# Reshaping a minibinder for a START-like domain

A tryptophan sits on a loop of our target, a START-like domain-containing protein from Leyella lascolaii. It borders a site where strands and a helix present a mix of hydrophobic and charged side chains.

The target's sequence is: MKKEKIVIEQRLNSKSPNIIWNLIGTPEGMGKWLADEIEQENDRLTFTWGKVWSNHEIRHARVIECEKFCNIRFVWEDEKEENTYVDLRMERNTLTGDFTLHITDFAEEEDVDALQSIWAENMKRLHHTSGL

The 74-residue minibinder starts as: QETEREAFVRFLFEALDDLQENGGTMSSEELRDLYRQAKEGFEEMRRKGYFPNEREEAQARRMLIRMRERIRSR

Predicted starting complex, target first:
């Protein structure tokens, strides 16, 4: 089965690379919008949705790229499809100083709409928790 | 709290756990029926407006994707 690439772009309400990086490139920051809690040990990320002592979902990922002020890219450990990843990338428009968040993810055709809805909710949560 | 919504979310968590622990012992028909039941329940919850917020709806969507992928990887 081949997964399709999904690209989502979102203009951000901050011109500060530090503020943006703290939200997209650190486990504490990502835990404010991508999951309920994210822990990192070395290059392994652990995502938790729901309450740890009750109904919860846990998923593990490996960080394969991390460049401060640029991007973090990780691969789910349970992923079977080659050459898939999740990439969170910040880019500055040199003319305006505005930053855009570029998200790359992958899904099988049947799941594309669902994954886009999941990312839309993540982006709303990023805005509500951080003002971005 | 012991609402239809809470029962459905609990069902999703239990189904996903069963797939991880016992997926190798379930027949292909049982797996398809489990996923169909989960997807139909999700659509009914959406139609009734029973999800309290988009975050819980997104969690259910994520779990449905995980179920389908685990079933297909067999």
């Amino acid at each position: 089965m081949k997964k399709e690439k999904i690209v989502i772009e979102q203009r951000l309400n901050s011109k500060s690379p530090n503020i943006i990086w703290n939200l997209i490139g650190t486990p504490e920051g990502m835990g404010k919008w991508l999951a309920d809690e994210i822990e990192q040990e070395n290059d392994r990320l652990t995502f938790t949705w729901g309450k740890v002592w009750s109904n919860h979902e846990i998923r593990h990922a490996r960080v394969i790229e991390c460049e401060k002020f640029c991007n973090i890219r990780f691969v789910w450990e349970d992923e079977k499809e080659e050459n898939t990843y999740v990439d969170l990338r910040m880019e500055r428009n040199t003319l305006t100083g505005d930053f855009t968040l570029h998200i790359t993810d992958f899904a099988e055709e049947e799941d594309v709409d669902a994954l886009q809805s999941i990312w839309a909710e993540n982006m709303k949560r990023l805005h509500h928790t951080s003002g971005l | 709290q012991e609402t239809e919504r809470e029962a459905f979310v609990r069902f999703l968590f239990e189904a996903l756990d069963d797939l991880q622990e016992n997926g190798g012992t379930m027949s292909s028909e049982e797996l398809r029926d489990l996923y169909r039941q989960a997807k139909e329940g999700f659509e009914e919850m959406r139609r009734k407006g029973y999800f309290p917020n988009e975050r819980e709806e997104a969690q259910a969507r994520r779990m449905l994707i995980r179920m389908r992928e685990r079933i297909r990887s067999r």

The binder meets the site mainly through its third helix, with help from its first. All structures and effects on binding here come from computer prediction, not measurement. Each step mutates the current lead, initially the starting design, and is compared with it.

## Isoleucine 65 to leucine

What does this mutation do to the strength of the complex? It is predicted to weaken it. On the binder's third helix, Ile65 rests against target Asp111 and Ala114, while leucine keeps only Asp111. The two are the same size but branch differently, so shape seems to matter.

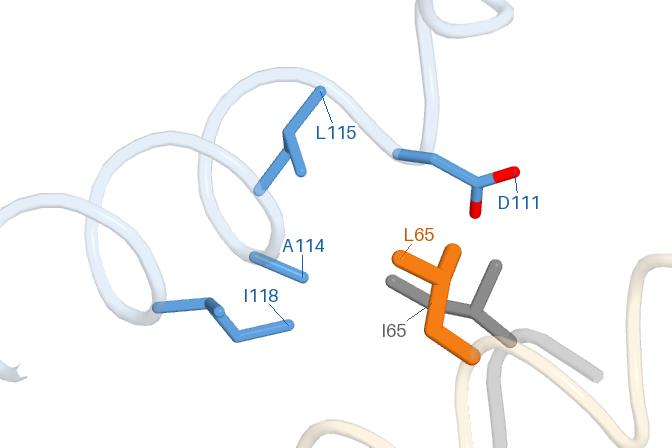
Isoleucine 65 to leucine near target Asp111, Ala114, Leu115 and Ile118, with the old side chain gray, the new one orange and target residues blue. Only one of the repeated predictions is pictured each time, with dashes for its possible hydrogen bonds; the description keeps to bonds found in a majority of the models.

## Arginine 55 to histidine

Would this variant outcompete the current lead? Plausibly not; they are predicted to be evenly matched. Early in the third helix, Arg55 forms a salt bridge with target Asp36 but lies near the target's positive Arg125. Histidine hydrogen-bonds to target Asp36 and Glu121 and touches Arg125, apparently an even trade. The lead keeps arginine.

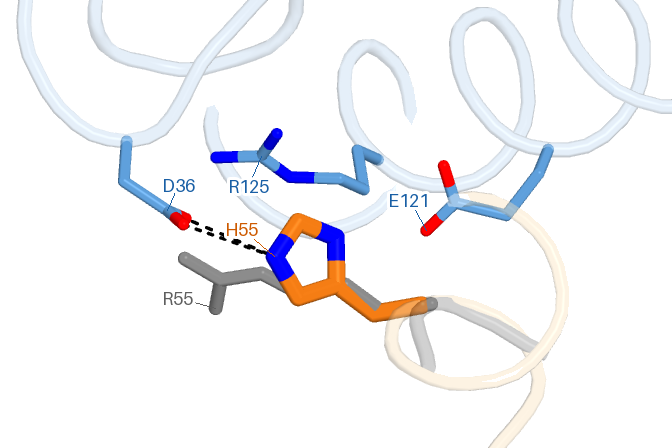
Arginine 55 to histidine beside target Asp36, Glu121 and Arg125.

## Glutamate 69 to glutamine

Does this mutation do anything to binding at all? Yes, it weakens the predicted binding. Late in the third helix, Glu69 forms salt bridges with target Lys3 and Arg59, whereas neutral glutamine offers just a hydrogen bond to Arg59. The negative charge seems worth having despite the target's nearby Glu79 and Asp111.

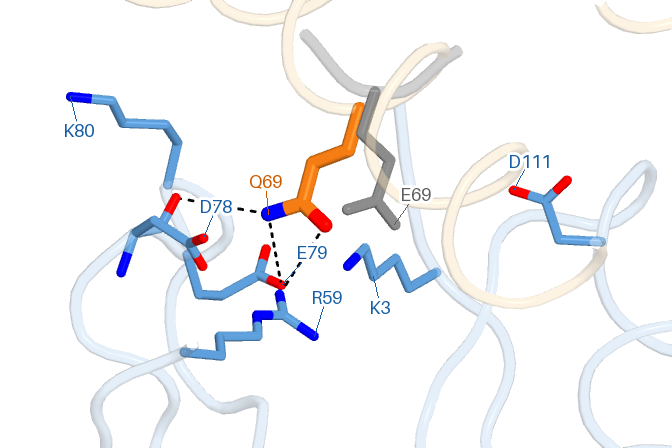
Glutamate 69 to glutamine among target Lys3, Arg59, Glu79 and Asp111.

## Phenylalanine 13 to threonine, alanine 58 to glycine, arginine 66 to glutamate

What do these mutations do to the complex? They greatly weaken it in the prediction, leaving no reliable placement for the binder. In the lead, first-helix Phe13 lies against target Asn55, His56 and Glu57, and Ala58 against target Ile118 and Glu121. Arg66 pairs with target Glu57 and Asp78, which would probably repel a glutamate, though the three effects cannot be separated.

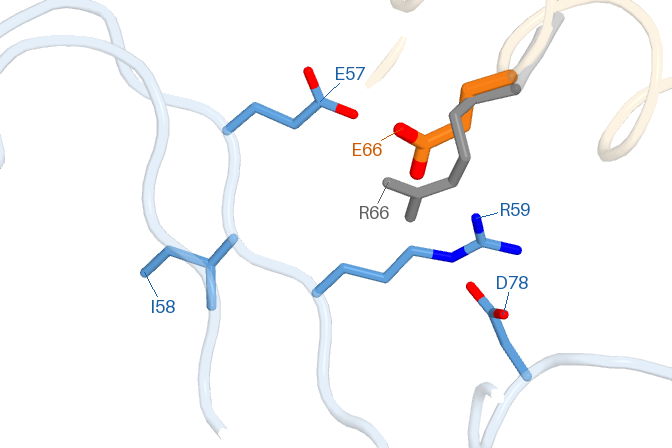
Arginine 66 to glutamate, laid onto the earlier design's pose, near target Glu57, Arg59 and Asp78.

## Phenylalanine 13 to glutamine, arginine 62 to tryptophan, arginine 66 to glutamine

Would this trio beat the current lead? No, it is expected to lose badly, and its position on the target is uncertain. Midway along the third helix, Arg62 lies against target Trp49 and Ile118 and pairs with Glu57. The variant removes both positive charges facing Glu57 along with the Phe13 ring, and any of these could matter.

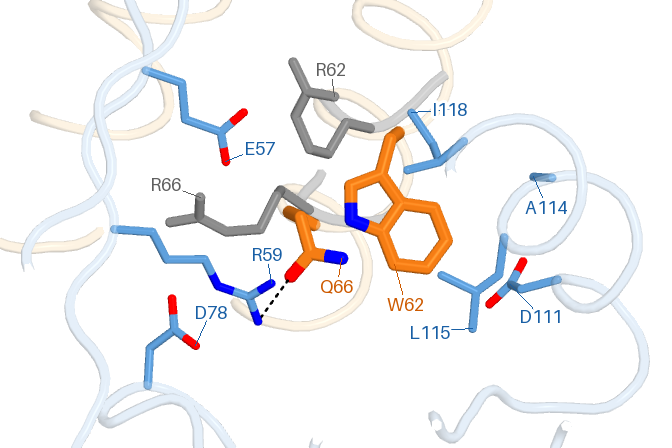
Arginine 62 to tryptophan and arginine 66 to glutamine near target Glu57, Asp78 and Ile118.

## Arginine 62 to lysine, isoleucine 65 to valine, arginine 66 to tyrosine

Does this combination affect binding? Yes, predicted binding falls sharply, with no dependable binding mode. Lysine keeps the charge of Arg62 without its flat tip, valine shortens Ile65, and tyrosine cannot replace the salt bridges of Arg66. Which costs most is unknown.

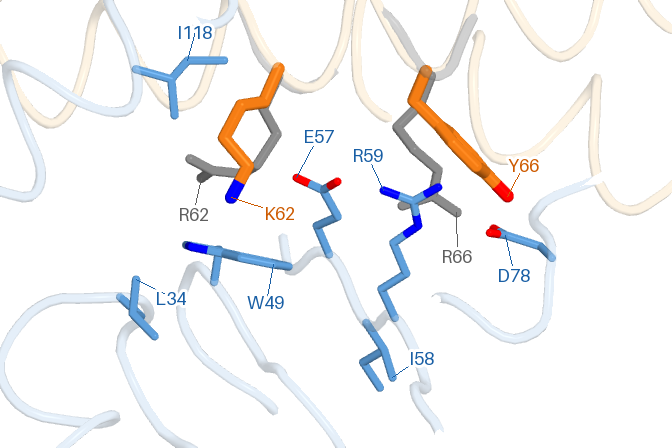
Arginine 66 to tyrosine and arginine 62 to lysine, laid onto the earlier design's pose, near target Trp49, Glu57, Asp78 and Ile118.

## Arginine 55 to glutamate, isoleucine 65 to asparagine, arginine 68 to alanine

How does the complex fare with these mutations? It is computed to be far weaker, with no convincing arrangement. Binder Arg68 had paired with target Glu108, Glu110 and Asp111, which alanine cannot do. The variant also reverses the charge facing target Asp36 and makes position 65 polar, so the causes are entangled.

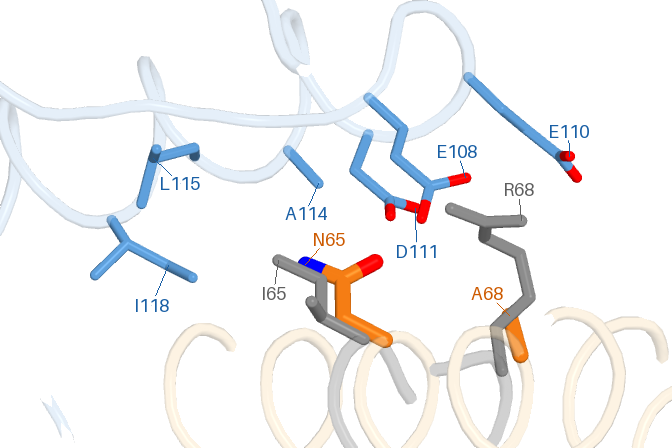
Isoleucine 65 to asparagine and arginine 68 to alanine, laid onto the earlier design's pose, near target Glu108, Glu110, Asp111 and Ala114.

## Phenylalanine 13 to methionine, arginine 66 to proline, arginine 72 to tyrosine

Could this variant outcompete the current lead? No, it is predicted to trail far behind and cannot be placed with confidence. Near the binder's end, Arg72 had touched target Met1 and paired with Glu108. Losing its charge or the Phe13 ring may hurt, as may a proline that removes the Arg66 salt bridges and tends to kink helices.

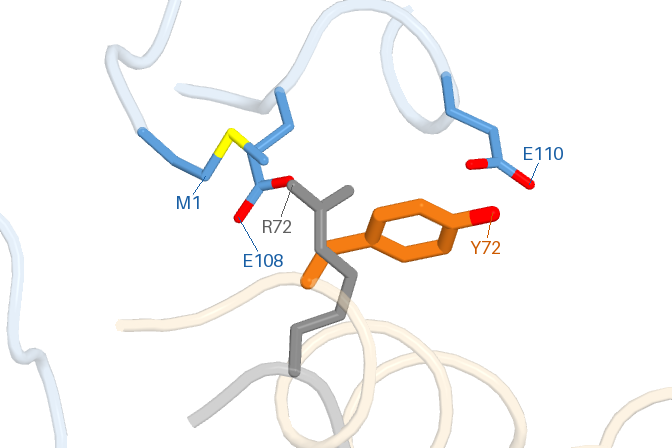
Arginine 72 to tyrosine, laid onto the earlier design's pose, near target Met1, Glu108 and Glu110.

## Arginine 62 to serine

Does this mutation alter binding at all? Yes, it greatly weakens the modelled binding. Serine still touches target Ile118 but loses Trp49 and the salt bridge to Glu57, while binder Arg61 also slips off the target helix. This single change suggests that position 62 needs arginine's reach, and perhaps its charge.

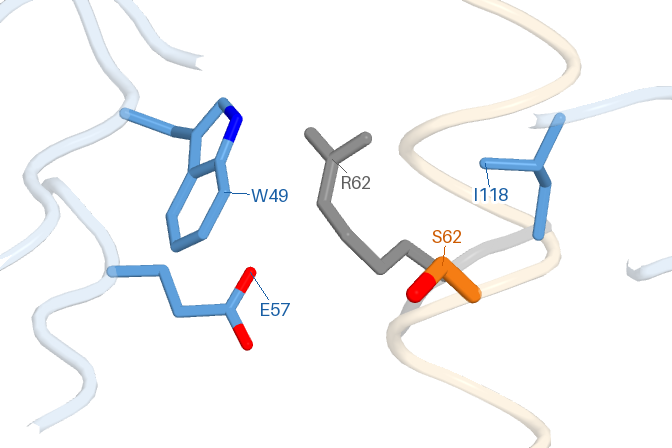
Arginine 62 to serine beside target Trp49, Glu57 and Ile118.

## Alanine 58 to valine

What does valine do to the strength of the complex? Nothing notable is predicted, so alanine stays. Valine adds target Ser117 to alanine's contacts with Ile118 and Glu121, but binder Arg61 loses Ser117 and Ile118. Gain and loss may cancel.

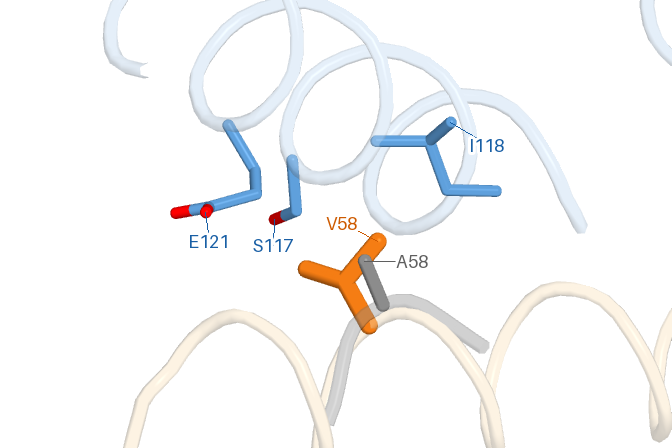
Alanine 58 to valine against target Ser117, Ile118 and Glu121.

## Glutamate 69 to aspartate

Would the aspartate variant outcompete the current lead? Yes, the prediction says it would, and it becomes the new lead. Asp69 keeps the salt bridge to target Lys3, loses the one to Arg59 and comes near the target's negative Glu108. Those contacts do not explain the gain, though retaining the charge fits the lesson from glutamine.

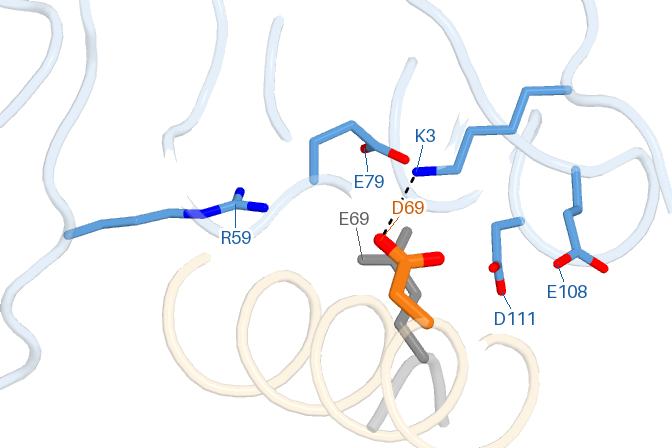
Glutamate 69 to aspartate among target Lys3, Arg59, Glu79, Glu108 and Asp111.

## Glutamate 54 to lysine, glutamine 59 to leucine, arginine 70 to leucine

Do these third-helix mutations do anything to binding? Yes, they strengthen the predicted binding, and all three are carried forward. Binder Gln59 only grazed the target, whereas Leu59 settles against target Trp49 and the loop tryptophan, Trp53, which binder Val9 and Phe13 now also reach. Lys54 trades a salt bridge with target Lys124 for contact with Glu121, and position 70 has no lasting contact before or after.

Covering the tryptophans is a plausible explanation, but no mutation is tested alone. Binder Arg62 also loses its salt bridge to target Glu57, so that pairing appears dispensable.

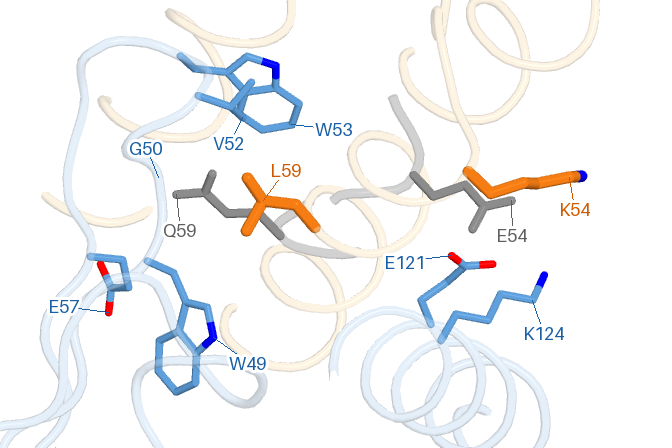
Glutamine 59 to leucine and glutamate 54 to lysine near target Trp49, Trp53, Glu121 and Lys124.

## Valine 9 to alanine, leucine 16 to methionine, methionine 63 to phenylalanine

What does this set do to the complex? It is expected to weaken it greatly. On the first helix, Ala9 still touches target Trp53, but Phe13 no longer does, and Met16 lacks leucine's faint contact with target Glu57. Phe63, like the methionine before it, lies against Glu57. Poorer coverage of Trp53 may contribute, though no single mutation can be blamed.

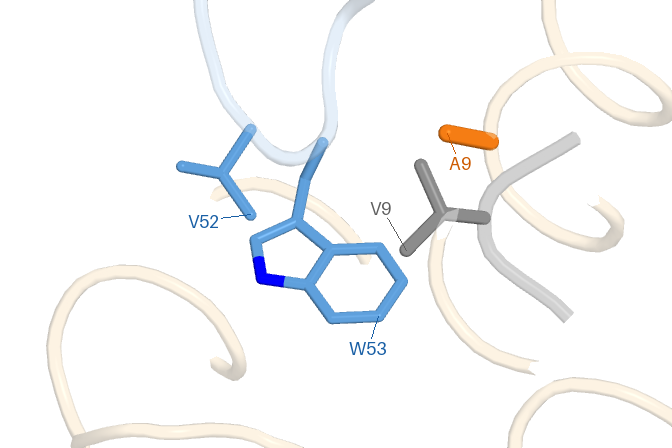
Valine 9 to alanine beside target Val52 and Trp53.

## Alanine 60 to isoleucine, isoleucine 65 to asparagine

Would this pair beat the current lead? No, it is predicted to lose heavily, with no trustworthy placement. Binder Ala60 only brushed target Trp53, while Ile65 sat against target Asp111, Ala114 and Leu115. Polar asparagine probably suits that partly hydrophobic spot poorly, but added bulk at 60 could also interfere.

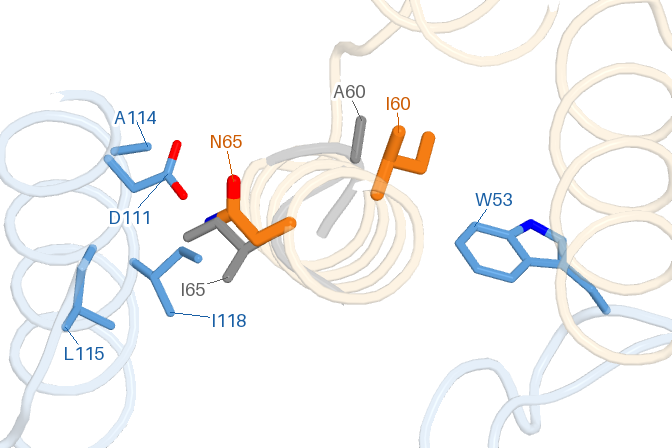
Isoleucine 65 to asparagine and alanine 60 to isoleucine near target Trp53, Asp111, Ala114 and Leu115.

## Alanine 58 to asparagine

Does asparagine here change binding at all? Yes, the computed binding is weaker. Asn58 hydrogen-bonds to target Ser117 and its backbone and keeps Ile118, but gives up Glu121. The new bonds may not repay the cost of stripping water from a polar group beside an isoleucine.

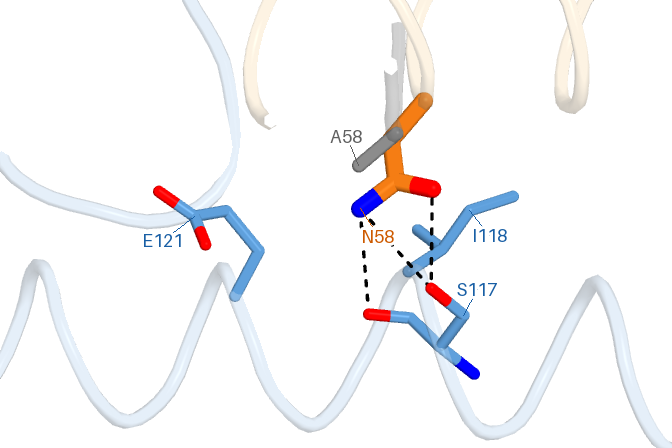
Asparagine replacing alanine 58 beside target Ser117, Ile118 and Glu121.

## Isoleucine 65 to methionine

What does methionine do to the strength of the complex? It weakens it greatly, by prediction. Met65 keeps target Ala114 and Leu115 and reaches Ile118, but leaves Asp111; elsewhere, binder Gln20 loses a hydrogen bond to target Glu57. As with leucine, being hydrophobic seems insufficient without isoleucine's shape.

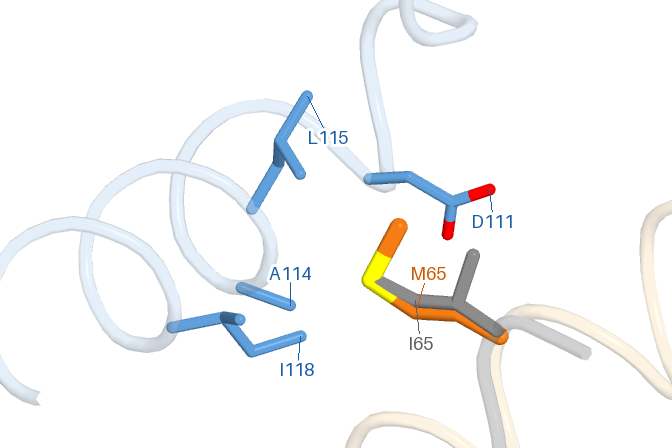
Isoleucine 65 to methionine near target Asp111, Ala114, Leu115 and Ile118.

## Valine 9 to lysine, arginine 72 to glutamate

Would this variant outcompete the current lead? No, it is expected to fall far short, and where it sits is unclear. Binder Arg72 had paired with target Glu108 and Glu110, which would likely repel glutamate. Lysine also puts a charge where Val9 met target Trp53, so either mutation could be responsible.

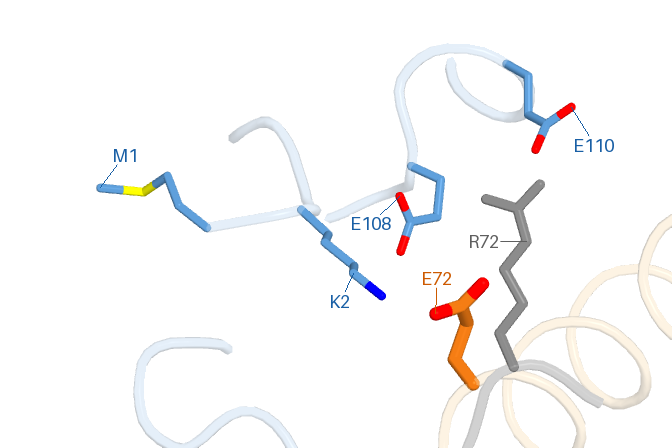
Arginine 72 to glutamate near target Met1, Glu108 and Glu110.

## Glutamate 14 to glycine, alanine 58 to methionine

Does this pair do anything to binding? Yes, it is predicted to strengthen it, and both mutations are kept. Met58 spreads across target Ser117, Ile118 and Glu121, while first-helix position 14 has no stable target contact either way. Binder Phe51 also reaches target Trp53. Valine touched the same residues as methionine without benefit, so a longer, flexible chain may fit better, though the glycine's share is unknown.

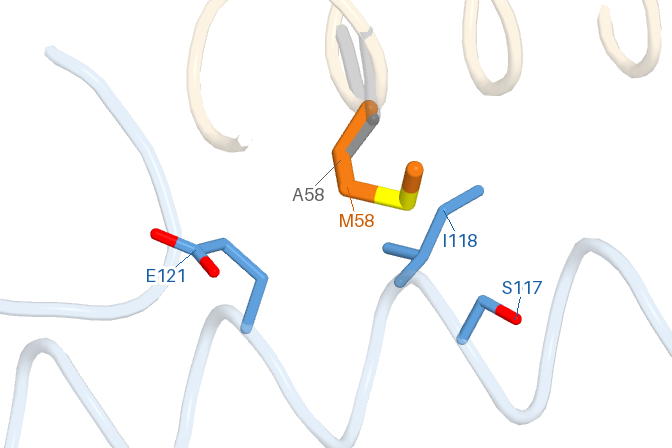
Alanine 58 to methionine against target Ser117, Ile118 and Glu121.

## What this target wants

That last variant is the best overall, predicted to bind far better than the start through a confidently modelled interface. It carries Gly14, Lys54, Met58, Leu59, Asp69 and Leu70.

Its sequence is: QETEREAFVRFLFGALDDLQENGGTMSSEELRDLYRQAKEGFEEMRRKGYFPNKREEMLARRMLIRMRDLIRSR

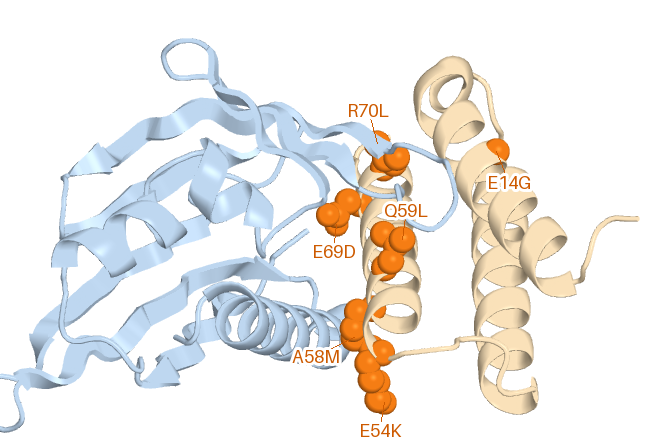
The final complex, with the target pale blue, the binder pale orange and side chains that differ from the start as orange spheres.

The predictions favor a binder that holds the target helix with isoleucine at 65 and spans target Trp49 and Ile118 with arginine at 62. They also favor aspartate at 69, facing target Lys3. On evidence from combined mutations, they favor methionine at 58 and hydrophobic cover for the target's tryptophans, with binder Leu59 on both and Val9 and Phe13 on Trp53.

Arginines at 66, 68 and 72 complement the target's acidic Glu57, Asp78, Glu108, Glu110 and Asp111 and look worth keeping, although none is changed alone. Position 55 accepts histidine as readily as arginine. The predictions advise against reshaping Ile65, cutting Arg62 down to serine, neutralizing position 69 or placing a polar asparagine at 58.